The target was a beta-lactamase-inhibitor-like PepSY-like domain-containing protein from Deminuibacter soli, or possibly one domain of it: MTTAAFADGKVNAKALNHFKTNFKNAEGVEWKNNADYTRASFTWNNQHMEVFYDENGEILASSRAITLKELPINAQAKLDGKYSEYTATEAIELNSEKDGMSYYVSLVKDNTKLVLQIATDGSMSIFKKSHL

The starting binder was a nanobody (VHH): QVQLQESGGGLVQPGGSLRLSCAASGSIPVNAVLGWYRQPPGKQREWVATIIILFGISYADSVKGRFAISRDNAKNTVYLQMNDLKPEDTAVYYCNAEYGSDDSWGQGTQVTVSS

Structure prediction before any mutation:
Amino acid sequence: MTTAAFADGKVNAKALNHFKTNFKNAEGVEWKNNADYTRASFTWNNQHMEVFYDENGEILASSRAITLKELPINAQAKLDGKYSEYTATEAIELNSEKDGMSYYVSLVKDNTKLVLQIATDGSMSIFKKSHL
Amino acid sequence: QVQLQESGGGLVQPGGSLRLSCAASGSIPVNAVLGWYRQPPGKQREWVATIIILFGISYADSVKGRFAISRDNAKNTVYLQMNDLKPEDTAVYYCNAEYGSDDSWGQGTQVTVSS
């Protein structure tokens, strides 16, 4: 099944019902279907969100663009210390049924880009390091 | 805007293996949905495999147990390992990345399985 170009009313009814109930006032909603998921991309409370539903309308995973102030407080402190010379360019909250909640922060310094994976207890690991 | 380029296609005998690579020009977003699709001769493009937000992997029934999708975040690359290839796997293979409202597709790489 192709993506959103065919969202002419072929959204899973259970996913649509959950969405309408839980994300009132969502803006710019786009739906995409695949063989094994239904995806909603939208803005809610001024934050970009993506929600993935299974065939039963249950949430498989979601992502939310966040600010650094929404990270665990000890992670914020580590960013201000160890990574004080980096500029944060993006922060994302990921939640999945399988793995629970985690955060990803993109940092840039000179020609180096880091993506940190941050757990809910504030512990960090390097998810990705690249040179720009 | 992520640009994608597939490689690794070619001619292979039935039962053989190939590994397709999809290199991205720029960071693939952490929350991207990554996939492989294929277009057999004279047919419509069909789904092959998907990675959903770092943790969900699924496959079309026709390739389950023979194909494996993976990603290497450090190399900014998505792979499709294809084993036990059959003539019906002959197609142009495309990689795809979805993030937010954006869709990126590669130009495709030809895989031909012929005895």

The site lay mostly on the target's strands, with aromatic and aliphatic residues (Y37, F52, L60, I92, L94, Y104, F127) alongside charged ones (K32, R39, E50, E90, K128) and a loop bearing D36. The nanobody met it with all three CDR loops and some framework. Numbering is sequential along each chain, not by an antibody scheme. None of these binders was made or tested, so all structures and binding effects are predictions.

## Variant 1: Y99T

Between the starting design and Y99T, the better predicted binder was the starting design. In CDR3, Y99 had only grazed target R39 and E50. The threonine variant could not be placed reliably on the target, and such light contacts did not explain the decline.

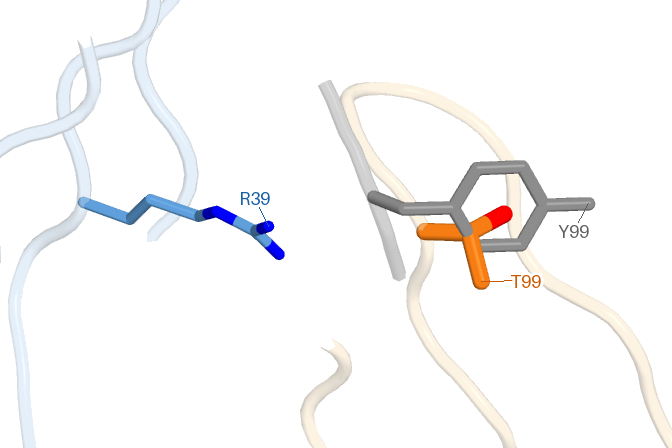
Y99T near target R39, with the old side chain in gray, the new one in orange and target residues in blue. The close-ups each come from a single predicted structure, whose polar contacts are dashed; the text follows the consensus of the predictions, so the two can differ.

## Variant 2: I28D and G100T

Together, I28D and G100T weakened predicted binding. I28 in CDR1 had brushed target K128, while G100 in CDR3 had made backbone hydrogen bonds to target S41 and E50. No dependable complex emerged, and neither replacement could be blamed individually. The starting sequence remained the working design.

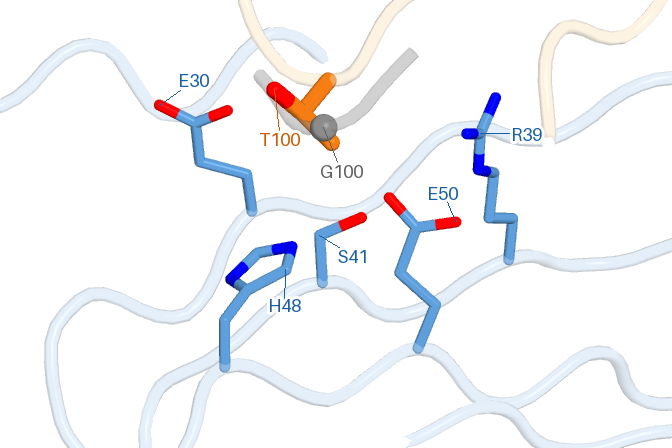
G100T with target E30, R39, S41, H48 and E50.

## Variant 3: G56T

Judged against the working design, G56T gave much better predicted binding. G56 in CDR2 had lacked a lasting contact, whereas threonine packed against target L60. Its methyl group suited a leucine neighbor, and its branched side chain may have steadied the loop.

Elsewhere, binder V30 gained contact with target L94, binder I53 with target S62, and binder T50 hydrogen-bonded to target D36. Hydrogen bonds from binder S27 and N31 to target K113 and S63, respectively, disappeared. G56T entered the working design.

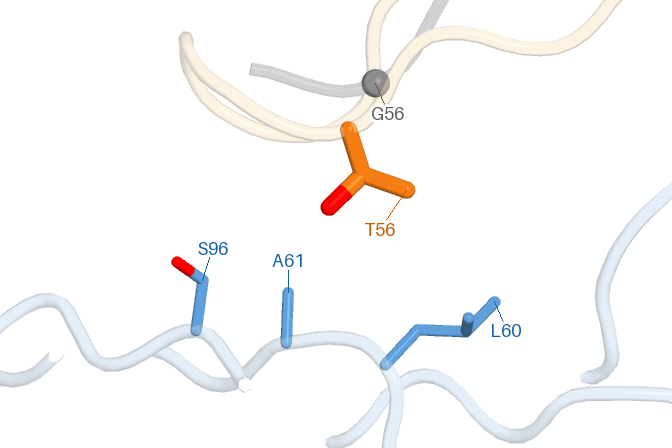
G56T with target L60, A61 and S96.

## Variant 4: E98Y

The computed comparison of E98Y with the working design came out strongly negative. E98 in CDR3 had formed salt bridges with target K32 and R39 and a hydrogen bond to target Y37. Tyrosine kept that hydrogen bond and lay against both basic residues, but could not pair with their charges, which probably accounted for the drop. The binder's own Y37, in the framework, also lost its hydrogen bond to target N34.

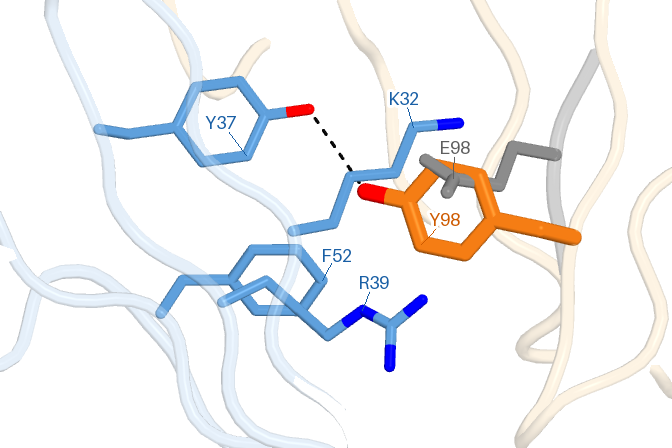
E98Y with target K32, Y37, R39 and F52.

## Variant 5: N31F

N31F amounted to a large predicted setback. N31 in CDR1 had sat lightly against target S63, I92 and L94. Those aliphatic neighbors might seem to invite phenylalanine, yet the variant had no trustworthy modelled position on the target. The ring may have been too bulky, though no contacts were available to confirm this.

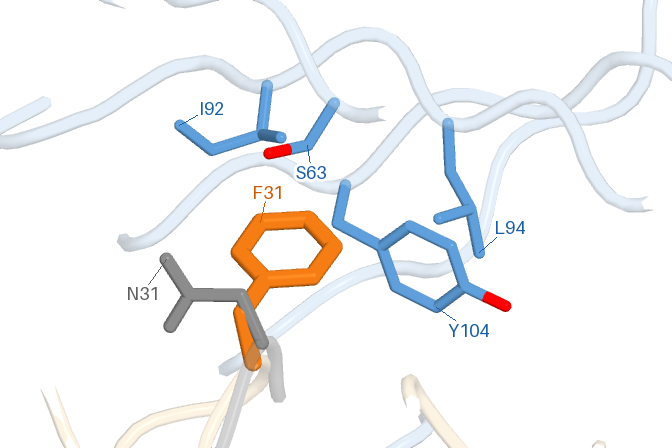
N31F with target S63, I92, L94 and Y104.

## Variant 6: V30L

Of the working design and V30L, the working design was predicted to bind better. V30 in CDR1 had nestled against target L94, Y104 and F127. Leucine kept Y104, reached target E90, I92 and V115, and made a backbone hydrogen bond to E90, but the nanobody shifted.

Binder N31 and Y99 gained contacts, while CDR2 lost its hydrogen bond to target D36 and some packing on target S62 and L94. The longer side chain seemed to buy local contacts at the expense of the wider fit.

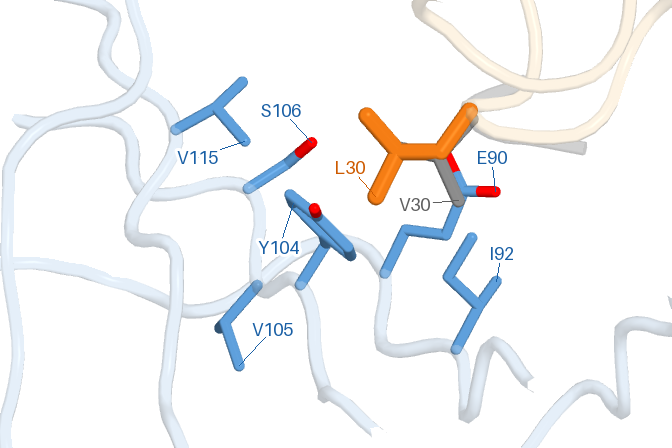
V30L with target E90, I92, Y104, V105, S106 and V115, the old binder overlaid on the new pose.

## Variant 7: V30P and T50R

The combined effect of V30P and T50R was to strengthen predicted binding. Proline, compact like valine, kept target Y104 and F127 but gave up L94. In CDR2, T50 had only hydrogen-bonded to target D36; arginine formed a salt bridge with it and packed along target N34, D36 and Y37.

Among other changes, binder N31 settled against target I92, while framework hydrogen bonds to target N34 and K128 were lost. The new charge pair was a plausible contributor, but the two effects were not separated. Both replacements were carried forward.

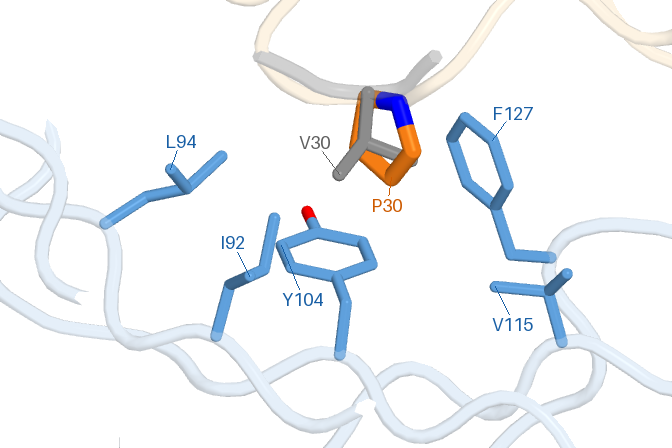
V30P with target I92, L94, Y104, V115 and F127.

## Variant 8: I53F

Relative to the working design, I53F improved predicted binding. I53 in CDR2 had rested on target F52, A61 and S62. Phenylalanine kept all three and extended to target S63 and L94, suggesting that a broad ring covered this surface more fully.

Binder N76 regained a hydrogen bond to target K128, and binder D103 formed a salt bridge with target K32. Binder L54 left target L94, and binder Y99 lost a hydrogen bond to target E90. I53F was kept.

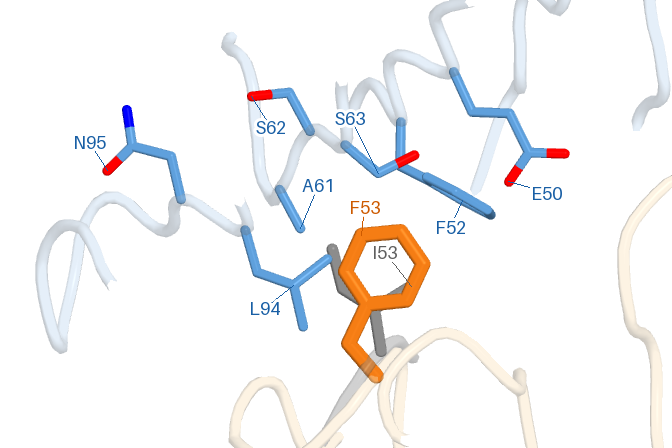
I53F with target E50, F52, A61, S62, S63, L94 and N95.

## Variant 9: Y99R and G100F

Computed against the working design, Y99R with G100F came out roughly level. Y99 had just skimmed target E90, and arginine made a salt bridge there. G100 had only slight contact with target R39 and E50, whereas phenylalanine packed on target H48 and E50 and hydrogen-bonded to R39 through its backbone. Despite these additions, the pair was not retained.

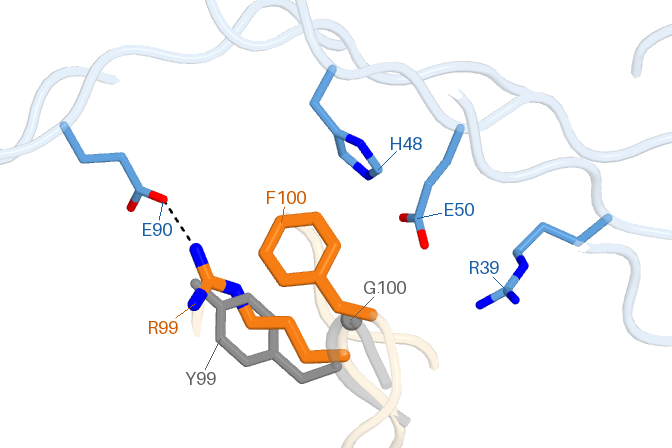
Y99R and G100F with target R39, H48, E50 and E90.

## Variant 10: Y99R

Alone, Y99R was an essentially neutral change in predicted binding. The salt bridge to target E90 again replaced tyrosine's glancing contact. Pairing charges means stripping water from them, a cost that may have offset the gain here.

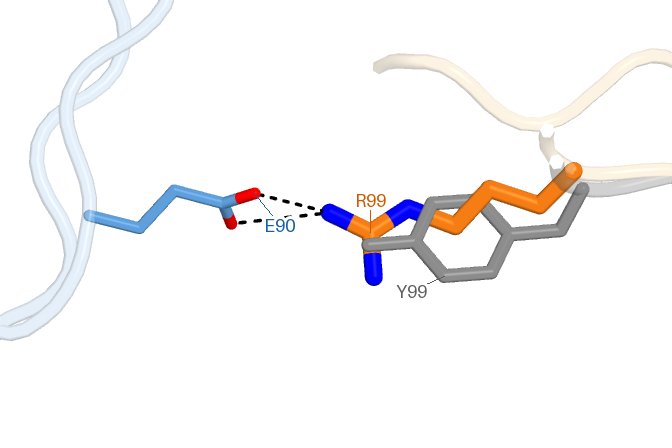
Y99R with target E90.

## Variant 11: G100F

Between G100F alone and the working design, neither was clearly the better predicted binder. The ring again lay on target H48 and E50, with a backbone hydrogen bond to target R39. These polar neighbors perhaps offered little reward for a hydrophobic ring. The single replacements thus gave no sign that a gain had masked a loss in the pair.

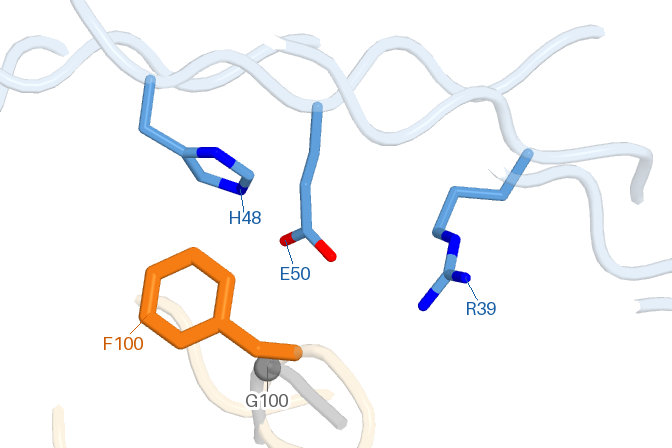
G100F with target R39, H48 and E50.

## Variant 12: R50K

R50K sharply weakened predicted binding. Lysine preserved the positive charge but touched only target Y37, losing arginine's salt bridge to target D36 and its packing on N34 and D36. New CDR3 bonds to target R39 and E90 did not compensate. Arginine's reach and flat guanidinium group apparently mattered beyond charge alone, and R50 stayed.

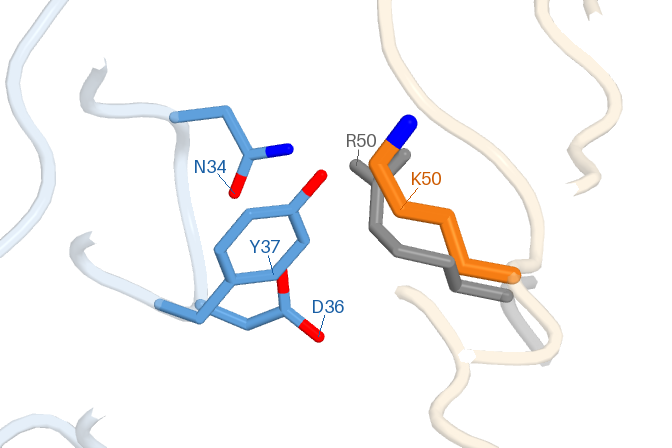
R50K with target N34, D36 and Y37.

## Variant 13: A32S

Measured against the working design in the model, A32S conferred little change in binding. Neither alanine nor serine at this CDR1 position held a contact with the target, so the added hydroxyl had no evident partner there.

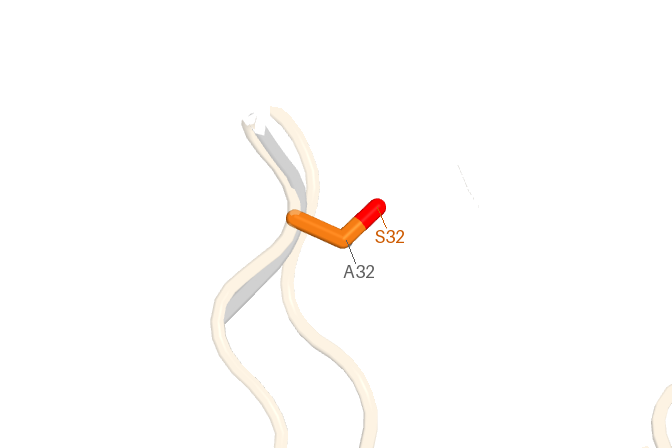
A32S, with no target residue near enough to draw.

## Variant 14: I57K and G100F

For I57K with G100F, the computed outcome was about flat. Position 57 in CDR2 stayed clear of the target as either isoleucine or lysine, and F100 repeated its contacts with target R39, H48 and E50. Since G100F alone had been neutral, the lysine appeared to add little.

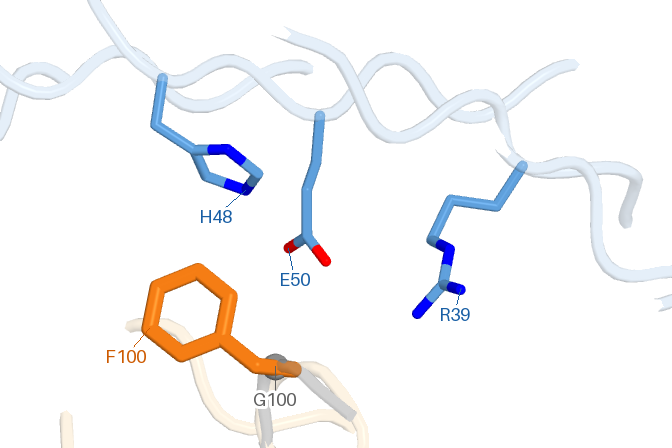
G100F with target R39, H48 and E50.

## Variant 15: I52L and Y99F

I52L with Y99F proved a predicted setback. In CDR2, leucine kept isoleucine's packing on target Y37 and F52 and added target L60, while F99 lost tyrosine's faint contact with target E90.

Binder N31, V33 and E98 gained some packing, but binder T56 left target L60, binder L54 left target Y104, and binder N76 lost its hydrogen bond to target K128. Leucine may have displaced T56, although neither replacement was tested alone.

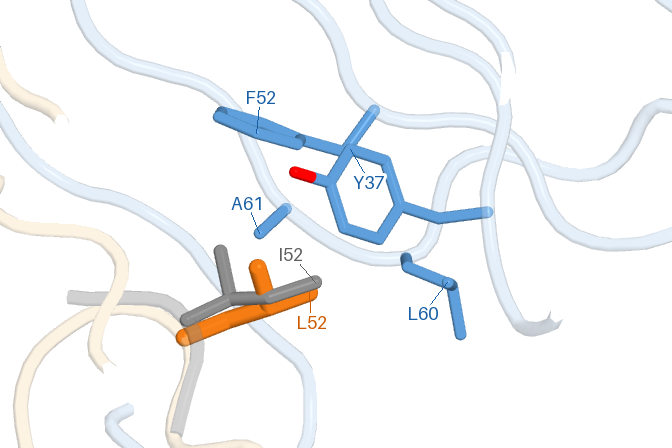
I52L with target Y37, F52, L60 and A61.

## The final design and the target's preferences

The best design overall was variant 8, carrying V30P, T50R, I53F and G56T. It had a confidently modelled interface and was predicted to bind far better than the start: QVQLQESGGGLVQPGGSLRLSCAASGSIPPNAVLGWYRQPPGKQREWVARIIFLFTISYADSVKGRFAISRDNAKNTVYLQMNDLKPEDTAVYYCNAEYGSDDSWGQGTQVTVSS

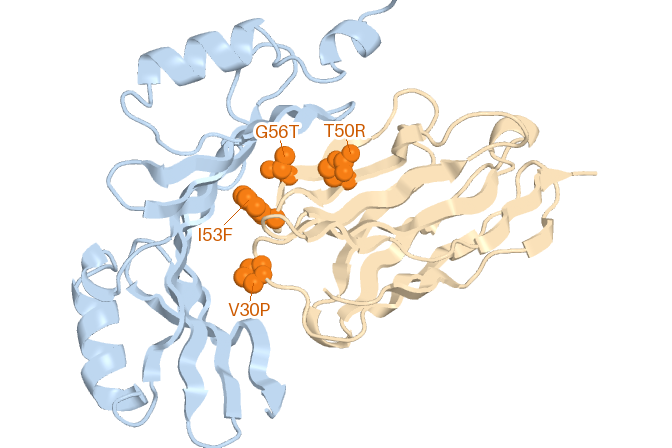
The final complex, with the target in pale blue, the binder in pale orange and side chains that differ from the start as orange spheres.

The predictions favored an interface centered on CDR2: arginine at 50 for target D36, an aromatic ring at 53 across target F52 and L94, and threonine at 56 against target L60. Around these, binder I52 covered target Y37 and F52, while L54 and a compact residue at 30 covered target Y104 and F127. An acidic side chain was favored at binder position 98, joined by D103 in pairing with target K32, and framework residues 73, 74 and 76 hydrogen-bonded to target K128.

The predictions argued against lysine at binder position 50, tyrosine at 98, leucine at 30, phenylalanine at 31 and threonine at 99. The pairs I28D with G100T and I52L with Y99F were also disfavored. Extra contacts from R99 or F100 brought no clear benefit, nor did the replacements at 32 and 57, which stayed off the target.